Target, a cupin type-2 domain-containing protein from Pseudonocardiaceae: MTFRPAAEIGFSTKTTRFVAPGSVTNGEFGLFEWRMGPRQPGARPHFHKTFSESFYVLEGEITLFDGDEWVKGGEGDFLYVPPNRPHAFRNDSDADVRMLILFAPGIARENFFLEVGAAKGLSPEELETFYAKHDQYNL

Starting design, a 75-residue minibinder: SLEELREYLEDVFPDYYDDEMKEAVENFIELIAKNGGTVSEDELENFLDYAYFFGMFEGAPYYDVVKEKIRKEYQ

The predicted pose of the binder on its target:
């Protein structure tokens, strides 16, 4: 059992607080807070093969792809994305967005968030390998 | 001008200028306009990191070339 006071949970990246990464949940889930500034692009449509991904909006308005259409999610809205289901997100608004992203099971997603910033200079072949390593298949 | 920037970005990403890229470009243009004609280093990198997640395009300028061109005019 682990209690994590908010004041002791810092940002591990520019956009992400590691609320409860898989390493502190015995791999059962990973819980992350995601922050995006005005008009900030997010993730292109993609899917994962081995874990689900869920979104819960804390503040602001996020534009989410649910596999069929783009929808607006506001404070308190929730989206569950099972494995193999395409999804995406972006901030189309002029205000900040905060949301929780939940992965189940929680294996190793923190590694993706820590490594993706360094991937920006990779070749197309290297990028494909990088995404596949992290169970992400961009469409 | 922002119209010239939009046209430049459309030329940089011609084979991958799908609906998602168009939305990202329009959001980036609107961001600069709402900021009074400027964009921060983080905002510029957020856009370019997104745009280059497809990898490099045949004939497209490298990431750093595009970044410096925008930095000179909008930072």
């Amino acid at each position: 059992m682990t209690f994590r006071p908010a004041a002791e949970i810092g940002f591990s990246t520019k956009t992400t607080r590691f609320v409860a990464p898989g390493s502190v949940t015995n791999g059962e889930f990973g819980l992350f807070e995601w922050r995006m500034g005005p008009r900030q692009p997010g993730a292109r449509p993609h899917f994962h093969k081995t874990f689900s991904e869920s979104f819960y909006v804390l503040e602001g308005e996020i534009t989410l792809f649910d596999g069929d259409e783009w929808v607006k999610g506001g404070e308190g809205d929730f989206l569950y994305v099972p494995p193999n289901r395409p999804h995406a997100f972006r901030n189309d608004s002029d205000a900040d967005v905060r949301m929780l992203i939940l992965f189940a099971p929680g294996i190793a997603r923190e590694n993706f968030f820590l490594e993706v910033g360094a991937a920006k200079g990779l070749s197309p072949e290297e990028l494909e390998t990088f995404y596949a390593k992290h169970d992400q298949y961009n469409l | 001008s922002l119209e010239e920037l939009r046209e430049y970005l459309e030329d940089v990403f011609p084979d991958y200028y799908d609906d998602e890229m168009k939305e990202a470009v329009e959001n980036f243009i609107e961001l600069i306009a709402k900021n009074g004609g400027t964009v921060s280093e983080d905002e510029l990198e957020n856009f370019l990191d997104y745009a280059y997640f497809f990898g490099m395009f045949e004939g497209a300028p490298y990431y750093d070339v595009v970044k410096e061109k925008i930095r000179k005019e909008y930072q």

The site centred on the target loop from Pro38 to Pro45, which offered two arginines and nonpolar proline surfaces. Helix 2 of the binder lay against this loop and target Arg90, Asp92 and Asp94. Helix 3 met the same loop, along with target Lys14 and a helical patch around Val116 and Tyr131. All structures and binding verdicts here came from computation, with no experiment behind them.

Each mutant was made from the best binder so far, called the parent.

## Mutant 1

Ala24→Arg/Tyr63→Trp enlarged two binder residues that only grazed the target, at Pro41 and Lys120 respectively. The modelled interaction got far weaker, and the starting design remained the parent. No reliable pose emerged. An arginine beside an already basic loop may have been repelled, but the tryptophan could also have been responsible.

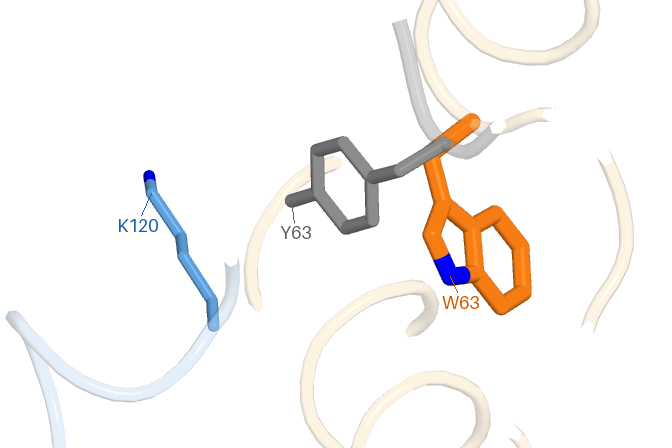
Tyr63→Trp near target Lys120, overlaid on the parent's pose, with the old side chain gray, the new one orange and target residues blue. Dashes in these pictures mark polar contacts in a single prediction; a bond that most other predictions lack is treated as absent in the text.

## Mutant 2

In Met21→Val/Tyr52→Arg, the methionine had brushed target Arg44 and the tyrosine target Leu127. Predicted affinity was much lower, so both changes were dropped. The binder could not be placed with confidence. Perhaps a charge suited the leucine's surroundings poorly, or the β-branched valine unsettled helix 2.

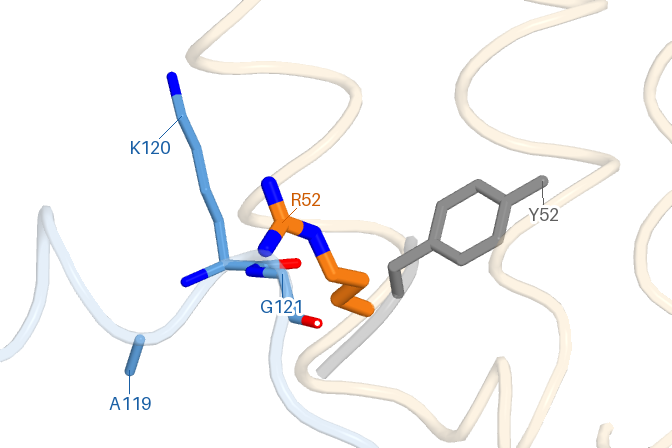
Tyr52→Arg on the parent's pose, beside target Ala119, Lys120 and Gly121.

## Mutant 3

Lys34→Glu/Phe53→Val replaced a lysine salt-bridged to target Asp94 and a ring resting on target Val116 and Tyr131. This mutant was far inferior by the score and was discarded. It had no dependable pose, though setting acid against acid while shrinking a hydrophobic contact could plausibly have loosened both helices' hold.

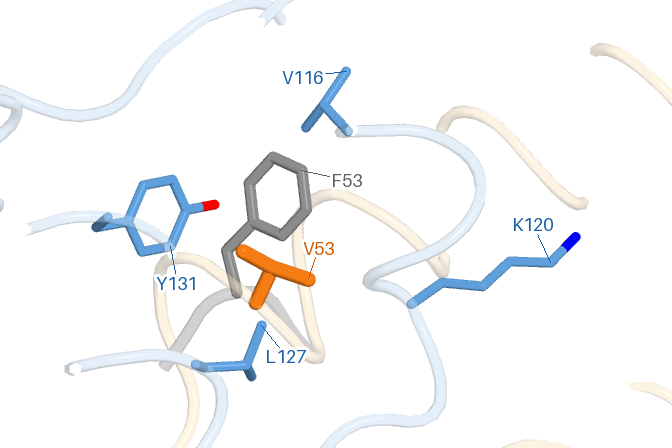
Phe53→Val on the parent's pose, among target Val116, Lys120, Leu127 and Tyr131.

## Mutant 4

Glu23→Gln/Glu30→Lys removed two acids from helix 2. Glu23 had lain against target Arg90, close to the like charge of Asp92, and Glu30 against target Arg39. The modelled interface improved, and this became the parent.

Gln23 kept the Arg90 contact without placing a negative charge beside Asp92. Lys30 still leaned on Arg39 despite their shared positive charge, and binder Lys34 lost its salt bridge. Relief of repulsion at position 23 seemed the likeliest explanation, although neither change was tested alone.

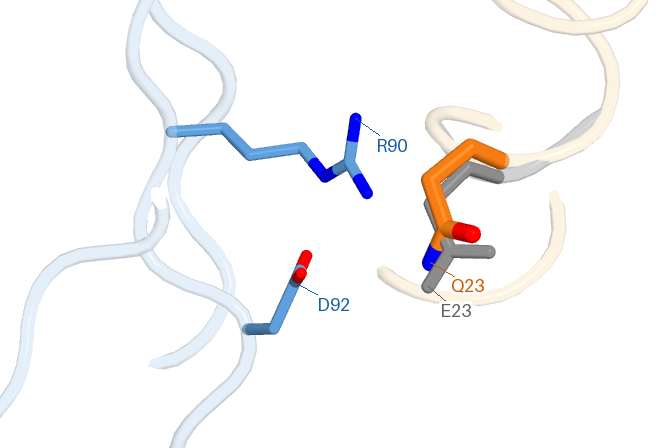
Glu23→Gln beside target Arg90 and Asp92.

## Mutant 5

Phe47→Tyr/Phe54→Met altered one ring that skimmed target Pro41 and another that sat against target Arg44 and Asn138. Predicted affinity was about the same, and the parent stayed. Tyr47 remained marginal, while Met54 kept Arg44 but not Asn138. A flexible nonpolar chain apparently could cover the arginine much as the ring had.

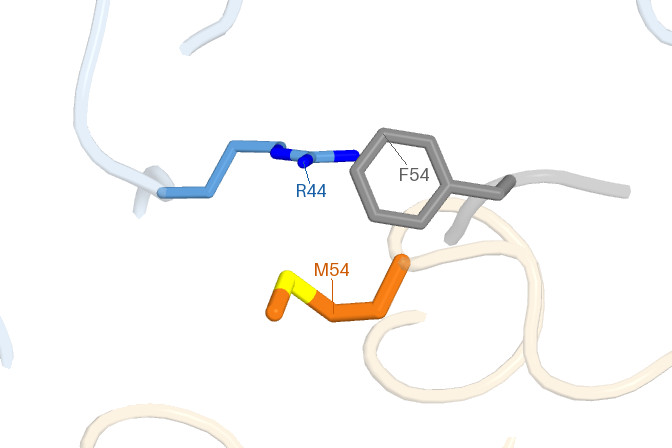
Phe54→Met at target Arg44, with the parent overlaid on the new pose.

## Mutant 6

Lys30→Thr/Phe53→Trp changed the lysine next to target Arg39 and a ring now only lightly touching target Leu127 and Tyr131. By the score the mutant was roughly level with the parent, and it was not adopted. Thr30 held Arg39 without the like charge, Trp53 met target Arg44, and binder Lys34 regained its salt bridge. This suggested that position 30 did not require a positive charge.

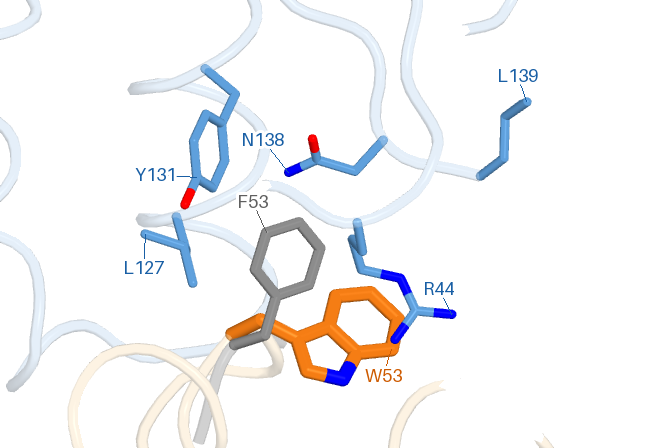
Phe53→Trp among target Arg44, Leu127, Tyr131, Asn138 and Leu139.

## Mutant 7

Tyr50→Arg/Phe53→Glu put charges in place of the tyrosine lying on target Pro41 and Arg44 and the phenylalanine near target Leu127 and Tyr131. The modelled interface deteriorated sharply, and neither change was kept. No trustworthy pose remained. Helix 3 had probably lost too much nonpolar surface, and Arg50 may also have repelled target Arg44.

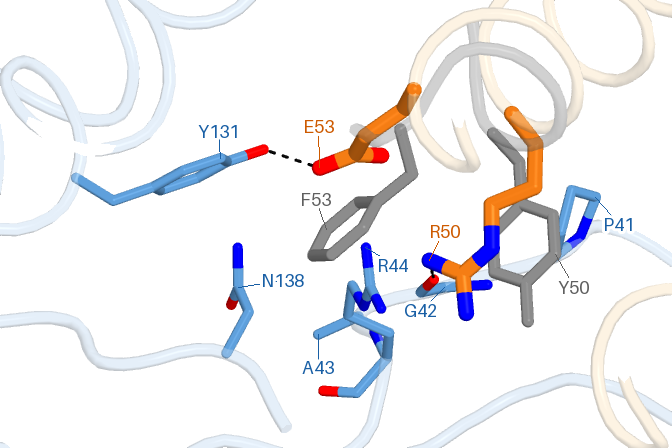
Tyr50→Arg/Phe53→Glu with target Pro41 to Arg44, Tyr131 and Asn138.

## Mutant 8

Gln23→Glu/Asn46→Asp turned two amides into acids, the first on target Arg90 and the second on target Gln40. The modelled interaction got weaker, leaving the parent in place. Asp46 gained a salt bridge to target Lys14 and a hydrogen bond to Gln40, but Glu23 again sat near target Asp92. That repulsion, or the cost of stripping water from Asp46, may have outweighed the new bonds.

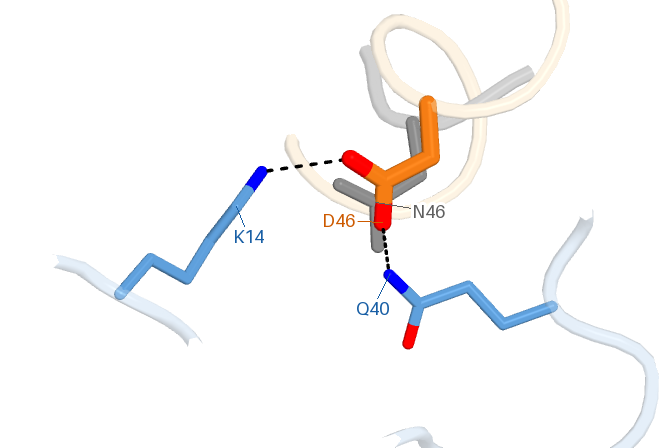
Asn46→Asp with target Lys14 and Gln40.

## Mutant 9

Lys34→Asp/Phe53→Arg reversed the charge resting on target Asp94 and replaced the ring that brushed target Leu127 and Tyr131. Predicted affinity was far lower, and the pair was set aside. Without a credible pose the cause was uncertain, but the likely liabilities echoed mutant 3: an acid facing an acid, and a lost aromatic ring.

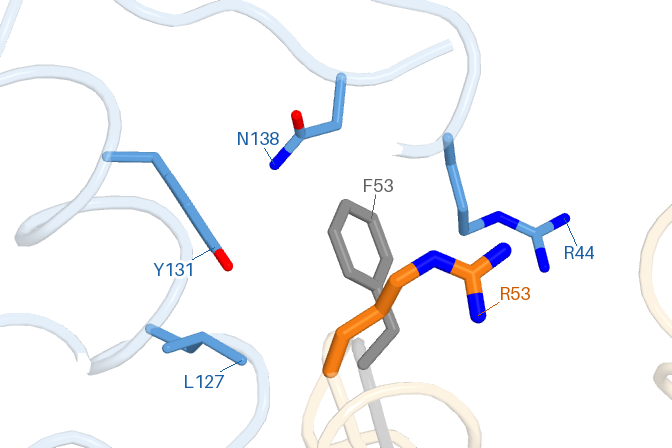
Phe53→Arg on the parent's pose, with target Arg44, Leu127, Tyr131 and Asn138.

## Mutant 10

Lys34→Tyr/Tyr50→Gln exchanged the lysine on target Asp94 and the ring spanning target Pro41 and Arg44. The result was greatly inferior by the score, so the parent stood. Tyr34 still touched Asp94 but offered no complementary charge. Gln50 kept Pro41 and hydrogen-bonded to the backbone of target Gly42, yet let go of Arg44. Either loss could have mattered more than the added bond.

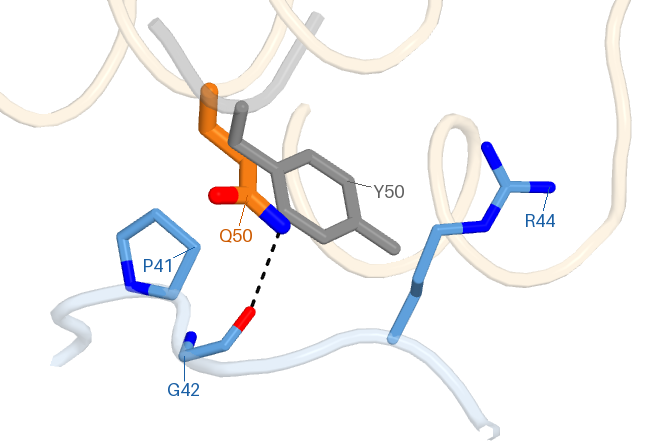
Tyr50→Gln beside target Pro41, Gly42 and Arg44.

## Mutant 11

Ala24→Gln/Ala60→Leu lengthened two alanines, in helices 2 and 4, that had no consistent contact with the target. The modelled interaction got stronger, and both changes were carried forward.

Gln24 reached target Pro41, and Leu60 settled against target Lys120 and Gly121. Elsewhere, binder Tyr63 hydrogen-bonded to Lys120, binder Met56 met target Arg44, and binder Glu20 traded target Pro45 for Trp70. Filling unused space without adding charge probably helped, though the two contributions could not be separated.

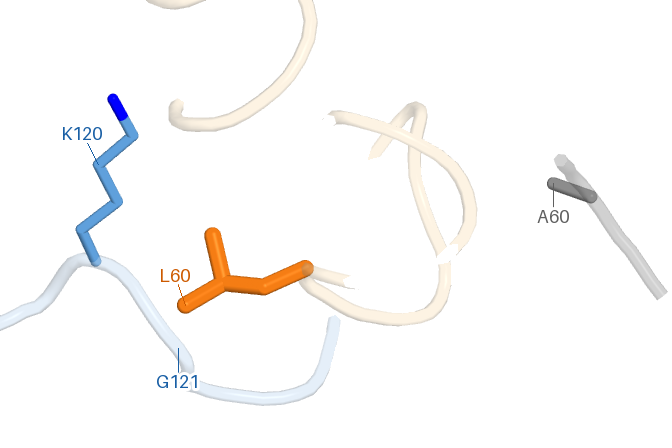
Ala60→Leu at target Lys120 and Gly121, with the previous parent overlaid on the new pose.

## Mutant 12

Asn46→Asp/Tyr50→Phe charged the residue on target Gln40 and removed the hydroxyl from a tyrosine that now hydrogen-bonded to target Arg44. Predicted affinity was lower than the new parent's, and the mutant was dropped. Asp46 paired with target Lys14, and Phe50 still covered target Pro41 and Arg44. However, the hydrogen bond vanished, as did binder Asp18's salt bridge to Arg44, so a looser grip on that arginine may have contributed.

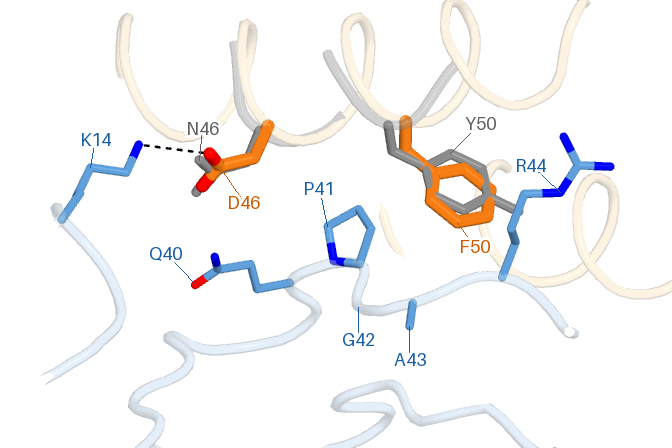
Asn46→Asp/Tyr50→Phe with target Lys14 and Gln40 to Arg44.

## Mutant 13

Tyr17→Leu/Asn46→Asp changed a loop residue with no lasting target contact, together with the asparagine on target Gln40. The modelled interface deteriorated, and the parent was retained. Leu17 stayed out of contact. Asp46 bridged to target Lys14 and shifted from Gln40 to Pro41, while binder Tyr50 lost its hydrogen bond to target Arg44. Alongside mutants 8 and 12, this cast suspicion on the aspartate, though it never appeared alone.

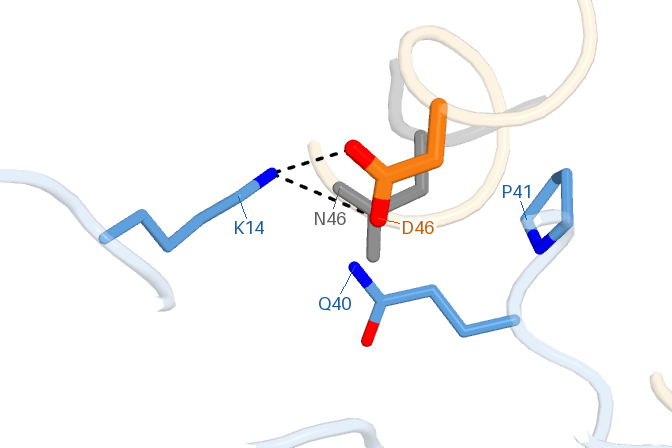
Asn46→Asp near target Lys14, Gln40 and Pro41.

## Mutant 14

Tyr50→Gln/Tyr52→Trp replaced two tyrosines in helix 3. Tyr50 had engaged target Pro41 and Arg44, while Tyr52 had lain on target Lys120 and Gly121 and hydrogen-bonded to the backbone of Gly121 and Leu122. The modelled interaction became much weaker, and neither change survived.

Gln50 again gave up Arg44 for the backbone of target Gly42. Trp52 kept the packing but lost the backbone bonds, and binder Asp18 lost its salt bridge. Each tyrosine seemed to supply a pairing of ring and hydroxyl that its replacement could not.

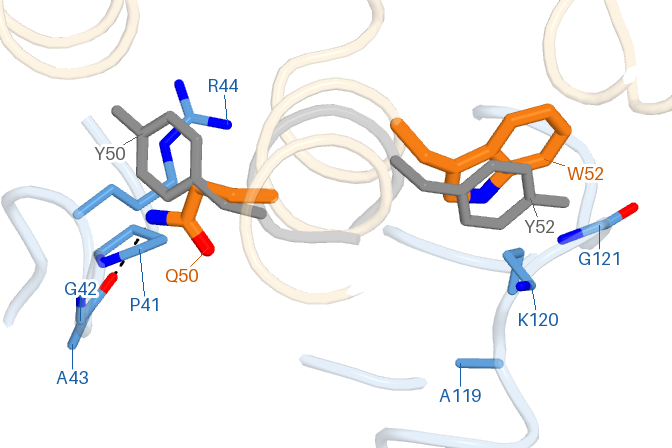
Tyr50→Gln/Tyr52→Trp with target Pro41 to Arg44 and Ala119 to Gly121.

## Mutant 15

In Lys34→Asn/Phe57→Leu, the lysine had rested on target Asp94 and the loop phenylalanine had just reached target Pro124. By the score this was far inferior, and the parent stayed. Asn34 hydrogen-bonded to Asp94, Leu57 made no stable contact, and binder Tyr50 and Phe53 lost hydrogen bonds to target Arg44 and Tyr131. Losing the lysine's charge may have mattered, but the contacts did not clearly explain so large a drop.

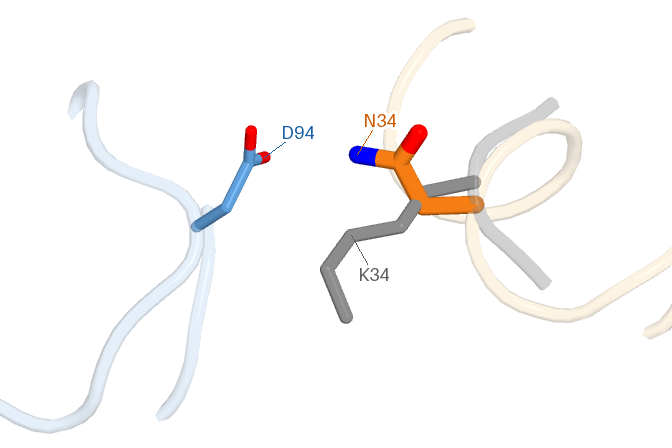
Lys34→Asn beside target Asp94.

## Mutant 16

Val25→Ile/Phe54→Ser changed a valine without regular target contact and a ring lying across target Ala43, Arg44 and Asn138. Predicted affinity came out lower, so the changes were not kept. Ile25 added no contact. Ser54 made only a backbone hydrogen bond with Arg44, which also lost its bonds to binder Asp18 and Tyr50. Since methionine had been tolerated here, the likely problem was lost nonpolar bulk.

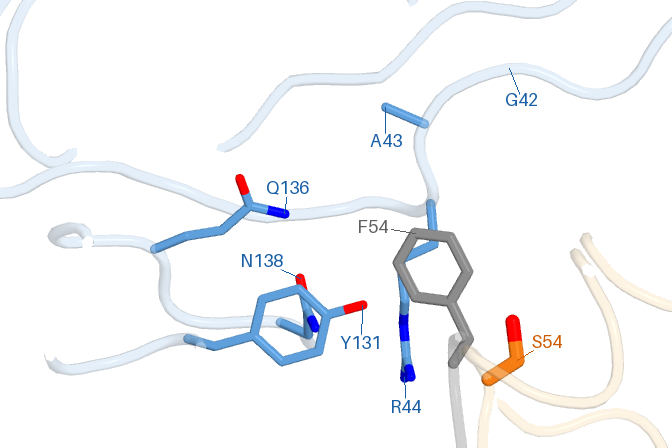
Phe54→Ser with target Gly42 to Arg44, Tyr131, Gln136 and Asn138.

## The final design and its lessons

The best design was mutant 11, which carried Glu23→Gln/Ala24→Gln/Glu30→Lys/Ala60→Leu. It was far superior to the start by the score, and its interface was predicted with confidence.

Final sequence: SLEELREYLEDVFPDYYDDEMKQQVENFIKLIAKNGGTVSEDELENFLDYAYFFGMFEGLPYYDVVKEKIRKEYQ

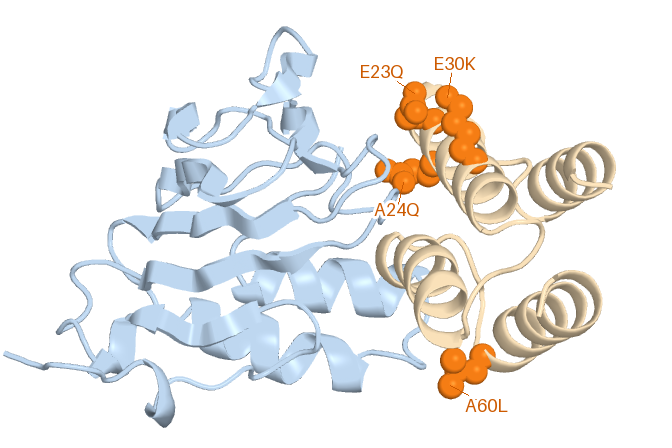
The final complex, with the target pale blue, the binder pale orange and side chains differing from the start as orange spheres.

The predictions favored an aromatic face on binder helix 3. Tyr50 covered target Pro41 and hydrogen-bonded to Arg44, while Tyr52 bonded to the target backbone at Gly121 and Leu122. Position 53, finally against target Val116, Ala119 and Lys120, did best with an aromatic ring. Position 54 suited a sizeable nonpolar side chain over target Arg44, which binder Asp18 also held through a salt bridge.

Around that core, the models preferred neutral amides at binder positions 23, 24 and 46, facing target Arg90, Pro41 and Gln40. They also favored lysine at 34 beside target Asp94 and leucine at 60 against target Lys120 and Gly121. Position 30 accepted lysine or threonine. Binder Asn27 hydrogen-bonded to target Arg39 and Asp92 but was never varied.

Because changes always came in pairs, these preferences remained inferences. The predictions argued against acids at binder positions 23, 34 and 46, charged replacements at 50, 52 and 53, and giving up packing on target Arg44 in exchange for a new polar bond.